The starting design was an 84-residue minibinder that laid its N-terminus, first helix and the neighbouring strand against a largely helical patch of the target, a DNA mimic protein DMP19 C-terminal domain-containing protein from Planctomycetota. All structures and outcomes here were computed, and none was tested experimentally.

Target: MLLHRDSGLPPTANSDFDPMPFADYKPPFHDEWRREHDVYPFDCWTDDGYDPSLSDVPRDIQLLSGMDYGKSDIDNGGFHQFFHNGTGVFAPEMVEWCERSGLDDVAEVIRNAMSTLTDGEYPRSREGRHRALARFPMQGHREQWDPFYQLDEKFYASLSNNASRYDDTANKWLRETCGITQLDDPPNAEP

Starting binder: MMNKYDLADELLDYGVKGKLTEDDDGNLILATEEPIDKDTMIELLRKALEELLEDEDEIEEIIDSLESSMDLDDGFIHLTINFR

Folding the sequences together gives this model.
Amino acid sequence: MLLHRDSGLPPTANSDFDPMPFADYKPPFHDEWRREHDVYPFDCWTDDGYDPSLSDVPRDIQLLSGMDYGKSDIDNGGFHQFFHNGTGVFAPEMVEWCERSGLDDVAEVIRNAMSTLTDGEYPRSREGRHRALARFPMQGHREQWDPFYQLDEKFYASLSNNASRYDDTANKWLRETCGITQLDDPPNAEP
Amino acid sequence: MMNKYDLADELLDYGVKGKLTEDDDGNLILATEEPIDKDTMIELLRKALEELLEDEDEIEEIIDSLESSMDLDDGFIHLTINFR
């Protein structure tokens, strides 16, 4: 599934996608490449944690896939949904990807959301994140229960509301860090 | 950019009474606490989306998706709000 001027979101696989959404949507290269090579699903990514050594996909490609999945959750349901879902395991790696990609403002938003979720060590397990989220029961208007409300708006203003910024950064990451410039380049191509 | 909670807030502002829950996949479920028919819910969804979005084709596409996931139980609606 597919993706779009961001109005109804990207494909996760299945996560998915649509869309075309809306007229003349054309998926960006980073999305087409990841689909072509089936790098969306990883065995290294579970409800209990993240271990990049469990996959033959190079770690820098795993970072982009995790960033893309996490961004999709944040776009759909904010940091609350992101922390609730399995993709929340990837929050520290999303910070790393953003910092290494020059998106320091986005990295700061994610770090602030992680600190809002808990004062202590970031819970890598899904059960740990659910326990932390239980402090914010969803009652009434979102601004009353959602401690991430303003952080979501910052994330959208800095990244999601400007799809070219994300797509250009992700395409540059594949090209310059991962050595991937053509659709048929394999995941281990050299820069 | 809107997320699924922005739509839920607009429905509350239009007077829809219901509880919010999340399922294991992270979908937001609005379960109405007062009877409401499907046509009325669709009209309220349209008004809510018109507050949040400008593109009529996008609005209708979202309404079609939400309508297909709408579950009716004895006059009460369980609406699954998911934009992906």

The binder's Tyr5 sat amid the target's Gly77, His80, Met138, Arg142 and Trp145, while its Asp6 and Arg84 formed salt bridges to the target's Arg142 and Asp73. Mutations below are always in the binder, each mutant built on the best design so far.

Tyr5Ser + Glu61Arg changed that central tyrosine and a glutamate that grazed the target's Phe22. The pair impaired predicted binding and was dropped. No reliable pose emerged, so the cause is uncertain, though serine could hardly fill the ring's space.

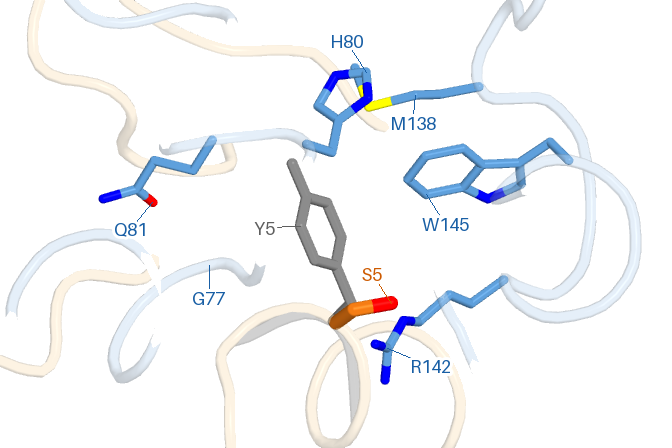
Tyr5Ser overlaid on the earlier pose near the target's His80, Arg142 and Trp145, with the old side chain gray, the new one orange and target residues blue. Dashes in these pictures mark polar contacts in a single prediction; some don't hold up in repeat predictions, and the text doesn't count them.

Glu22Phe replaced a carboxylate that hydrogen-bonded to the target's His80 and lay against His84 and Met138. The binder was predicted to bind far more avidly, and this became the best design so far. The ring contacted all three, plus the target's Gln81, and as the binder shifted, its Tyr5 gained a hydrogen bond to His80. Removing a charge from this partly nonpolar patch may have mattered as much as adding a ring.

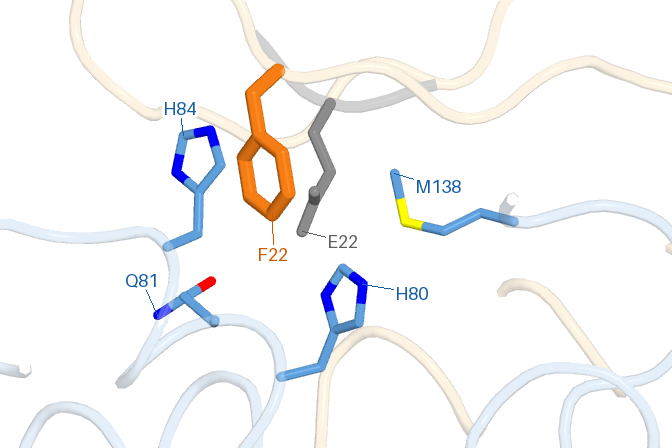
Glu22Phe beside the target's His80, Gln81, His84 and Met138.

Leu12Phe + Glu61Arg altered a leucine resting on the target's Gly140 and His141, and a glutamate with no lasting contact. The mutant was modelled to perform like the best design so far and was not kept. The phenylalanine only brushed those residues and the arginine found no partner, suggesting both positions were peripheral.

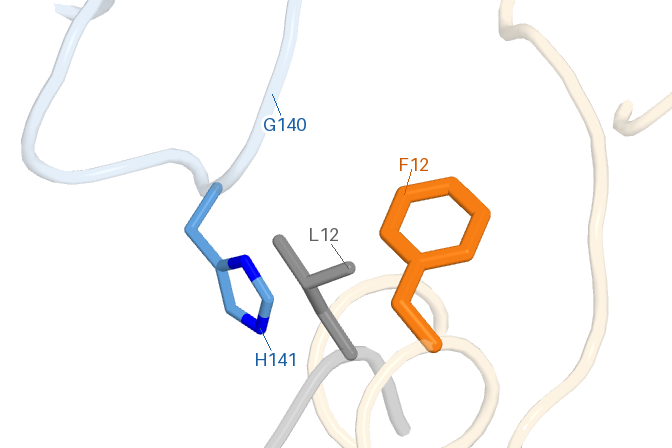
Leu12Phe near the target's Gly140 and His141.

Lys4Asn + Asp13Gln changed a lysine hydrogen-bonded to the target's Asn76 and Gln81, and an aspartate hydrogen-bonded to its His141. Together they boosted predicted binding greatly, and both were carried forward. The binder's Asn4 kept the bonds to Asn76 and added another to its backbone, while Gln13 simply leaned on His141. A short amide that both donates and accepts hydrogen bonds plausibly suited Asn76, but neither mutation was tried alone.

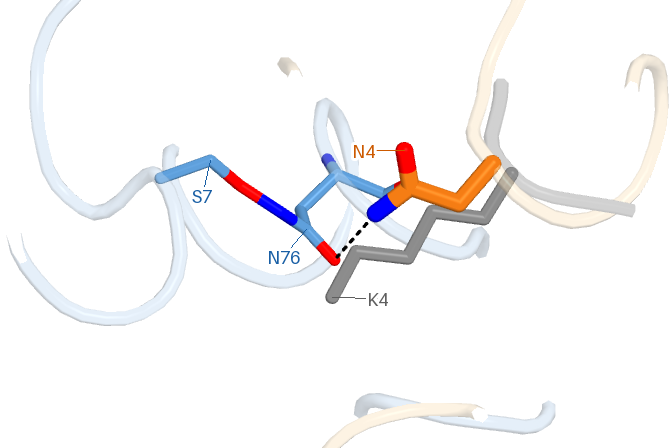
Lys4Asn by the target's Ser7 and Asn76, with the old binder overlaid on the new pose.

Phe22Tyr + Thr80Ile added a hydroxyl to the ring lying on the target's His80, His84 and Met138, and replaced a threonine away from the interface. Predicted affinity was lower, so neither stayed. The binder's Tyr22 hydrogen-bonded to the target's His80 and Gln81 backbone, but its Tyr5 lost hold of His80. The two tyrosines may have competed for that histidine.

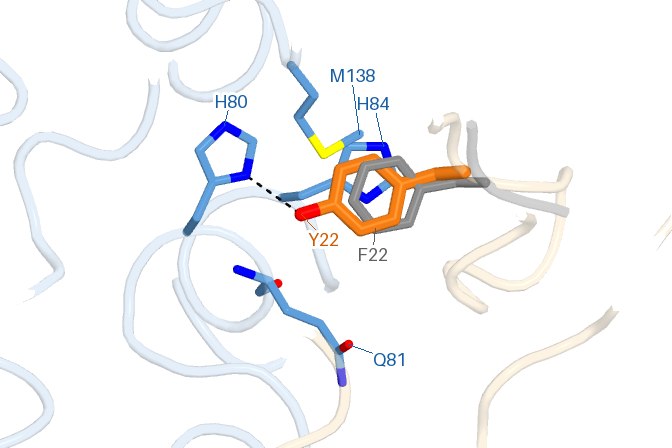
Phe22Tyr among the target's His80, Gln81, His84 and Met138.

Asn3Thr + Gln13Asp changed an asparagine that touched the target's Gly77 and hydrogen-bonded to Tyr156, and restored the aspartate facing its His141. So edited, the binder was expected to bind much less strongly, and it was discarded. Its Asp13 regained the bond to His141, but Thr3 merely rested on Tyr156, and Asn4 lost its extra bond to the target's Asn76 backbone. The branched threonine may have unsettled the N-terminal fit, although either mutation could have contributed.

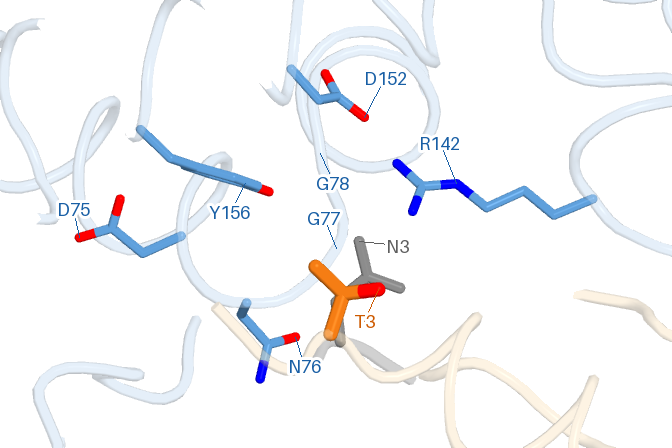
Asn3Thr near the target's Asn76, Gly77 and Tyr156.

Asp9Gly + Phe22Thr removed an aspartate hydrogen-bonded to the backbone of the target's Arg142, along with the ring on its His80, His84 and Met138. The pair severely impaired predicted binding and was rejected. Glycine made no lasting contact, and threonine reached only His84. Glycine also tends to destabilize helices, so the loss could not be pinned on the missing ring.

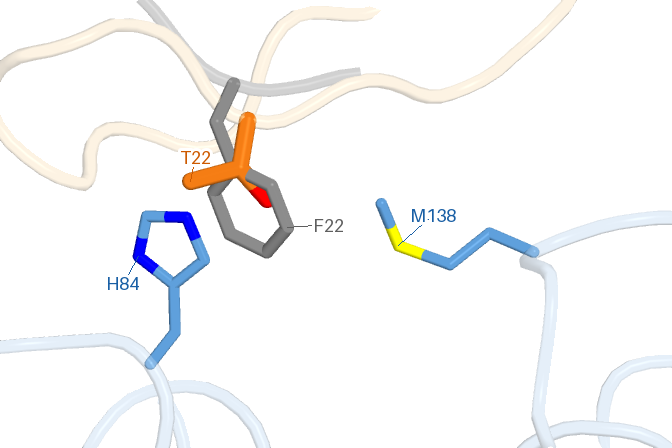
Phe22Thr by the target's His84 and Met138, with the old binder overlaid on the new pose.

Asn3Thr + Phe22Tyr revisited the asparagine bonded to the target's Tyr156 and the ring beside its His80. This binder was predicted to bind far less avidly and was set aside. Again its Thr3 lacked the hydrogen bond, and again its Tyr22 engaged His80 while Tyr5 let go, consistent with both earlier explanations.

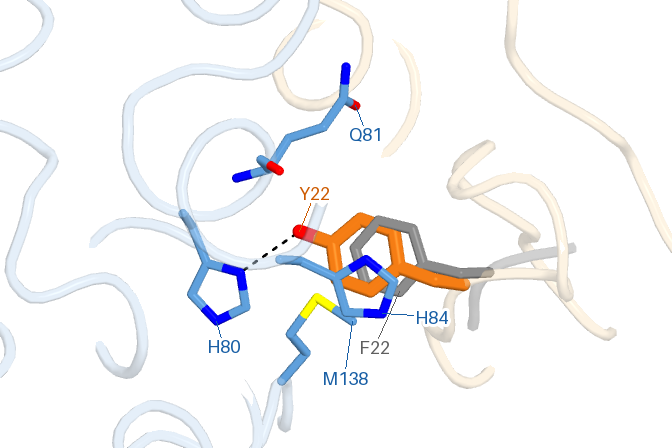
Phe22Tyr with the target's His80, Gln81, His84 and Met138.

Gln13Arg + Leu20Ala changed the residues lying against the target's His141 and Met138, respectively. The mutant underperformed the best design so far in predicted binding and was dropped. Arginine still touched His141, whereas alanine scarcely reached Met138, making lost hydrophobic contact a reasonable suspect.

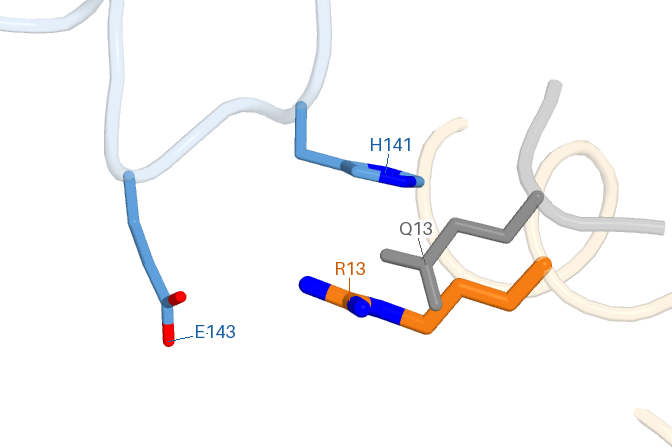
Gln13Arg near the target's His141 and Glu143.

Leu20Val + Leu28Lys altered the same leucine on the target's Met138 and another that skimmed its Gln81. Predicted binding appeared badly compromised, and neither was retained. Without a trustworthy pose, contacts offered no explanation, though shortening one leucine and charging the other could have disturbed the binder's own packing.

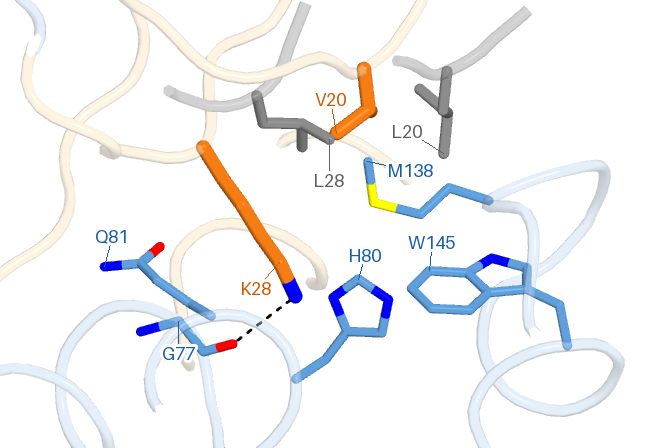
Leu20Val + Leu28Lys near the target's His80, Gln81, Met138 and Trp145.

Asp9Phe + Gly26Asn replaced the aspartate bonded to the target's Arg142 backbone and a glycine whose backbone bonded to its Asn85. Computed affinity was much lower, and the pair was discarded. The phenylalanine lay on the target's Arg142 and Trp145, and the asparagine touched His84 and bonded to Arg126, but both original hydrogen bonds disappeared. As with Asp9Gly, losing the carboxylate beside Arg142 may have been costly.

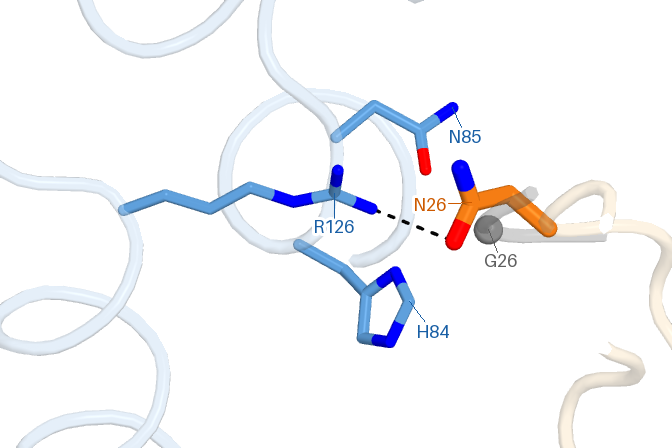
Gly26Asn near the target's His84, Asn85 and Arg126.

Phe22Asn + Phe83Leu exchanged the ring on the target's His80, His84 and Met138, and a phenylalanine with no stable target contact. The binder was expected to bind more strongly and became the best design so far. Its Asn22 touched only His84 and its Leu83 just grazed the target's Asn76, while Asn4 gained a hydrogen bond to the target's Gln81 in the shifted pose. These contacts did not readily explain the gain, but a ring at position 22 was evidently dispensable in this combination.

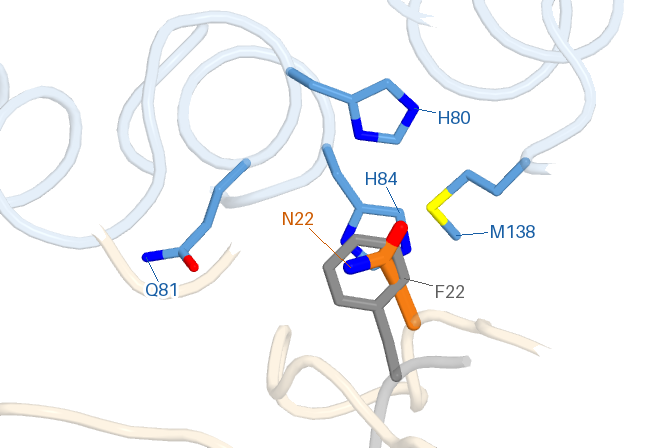
Phe22Asn beside the target's His80, Gln81, His84 and Met138.

Met1Phe + Leu83Ser changed the methionine lying on the target's Asp75 and Tyr156, and the leucine grazing its Asn76. The pair weakened predicted binding and was not kept. The phenylalanine additionally reached the target's Ser160, and the serine made only glancing contacts. The binder's Asn4 lost its bonds to Gln81 and, through its side chain, the Asn76 backbone, and Asn82 also released Asn76, so a disturbed polar network probably outweighed the added packing.

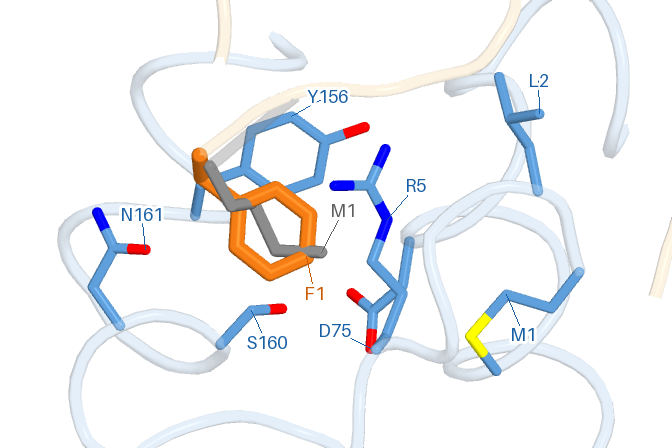
Met1Phe near the target's Asp75, Tyr156 and Ser160.

Tyr5Val + Arg84Glu replaced the central tyrosine, bonded to the target's His80, and the arginine that engaged its Ser72, Asp73 and Asn76. The mutant was predicted to bind far less avidly and was rejected. Valine kept only the target's Arg142 and Trp145, while glutamate abandoned the salt bridge and lay against the target's Arg5. Either the unfilled space or the reversed charge near Asp73 could explain the result.

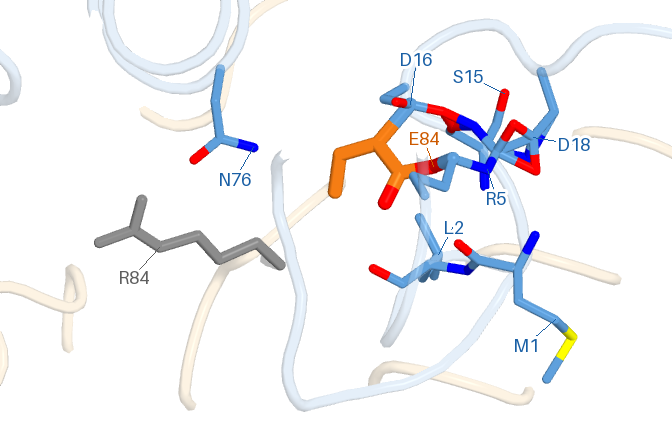
Arg84Glu near the target's Arg5, Asp16, Asp18 and Asn76.

Asp6Trp + Asn82His changed an aspartate salt-bridged to the target's Arg142, though close to its like-charged Glu153, and an asparagine bonded to its Asn76. In predicted binding it fell far short of the best design so far and was dropped. Tryptophan hardly met Arg142 and histidine found no steady partner, so two polar links were apparently lost without compensation.

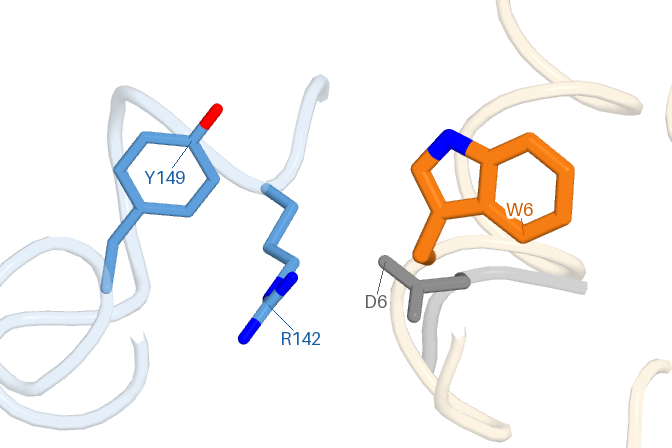
Asp6Trp beside the target's Arg142 and Tyr149.

Asn4His replaced the amide hydrogen-bonded to the target's Asn76 and Gln81. It sharply compromised predicted binding and was not retained. Histidine kept the backbone pairing with Asn76 and the bond to Gln81, but its side chain made no hydrogen bond to Asn76, and the binder's Asn82 lost its own. Like the original lysine, the larger ring seemed unable to match asparagine's fit.

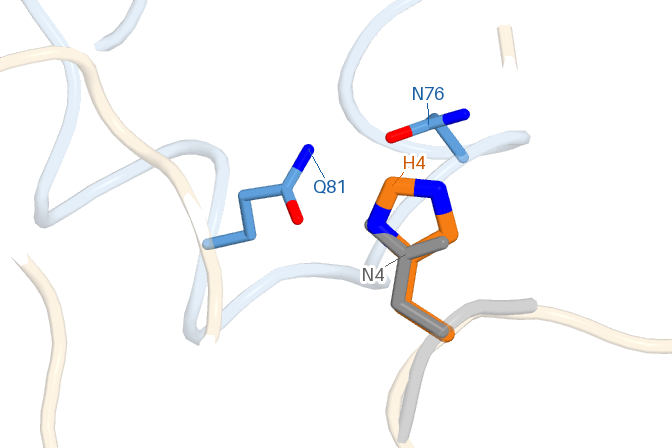
Asn4His by the target's Asn76 and Gln81, with the old binder overlaid on the new pose.

The best design overall carried Lys4Asn + Asp13Gln + Glu22Asn + Phe83Leu. It had a confidently modelled interface and was predicted to bind far better than the start.

Final binder: MMNNYDLADELLQYGVKGKLTNDDDGNLILATEEPIDKDTMIELLRKALEELLEDEDEIEEIIDSLESSMDLDDGFIHLTINLR

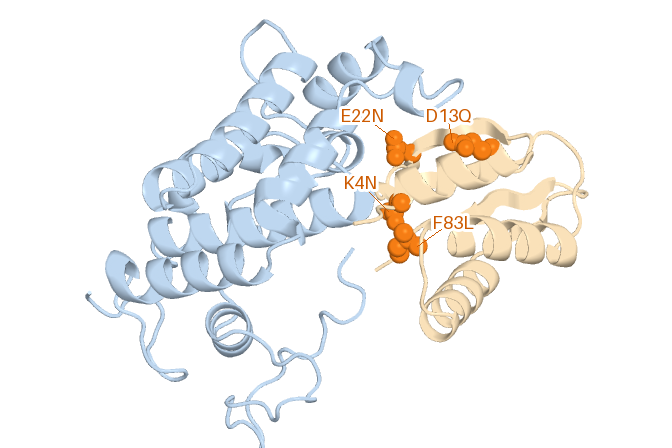
The final complex, with the target pale blue, the binder pale orange and side chains differing from the start as orange spheres.

For this target, the predictions favored a close polar fit around its Asn76, supplied by binder asparagines at 4 and 82, with another at 3 reaching the target's Tyr156. They favored a tyrosine at 5 between the target's His80 and Trp145, aspartates at 6 and 9 by its Arg142, an arginine at 84 by its Asp73, and a leucine at 20 on its Met138. Position 22 did well with phenylalanine or asparagine, both uncharged, while 12 and 61 appeared tolerant. The predictions argued against histidine at 4 and, less certainly because the mutations came in pairs, against shrinking 5 or 20, threonine at 3, bulky rings at 1, 6 or 9, reversing the charge at 84, and a tyrosine at 22 that might draw the target's His80 away from the binder's Tyr5.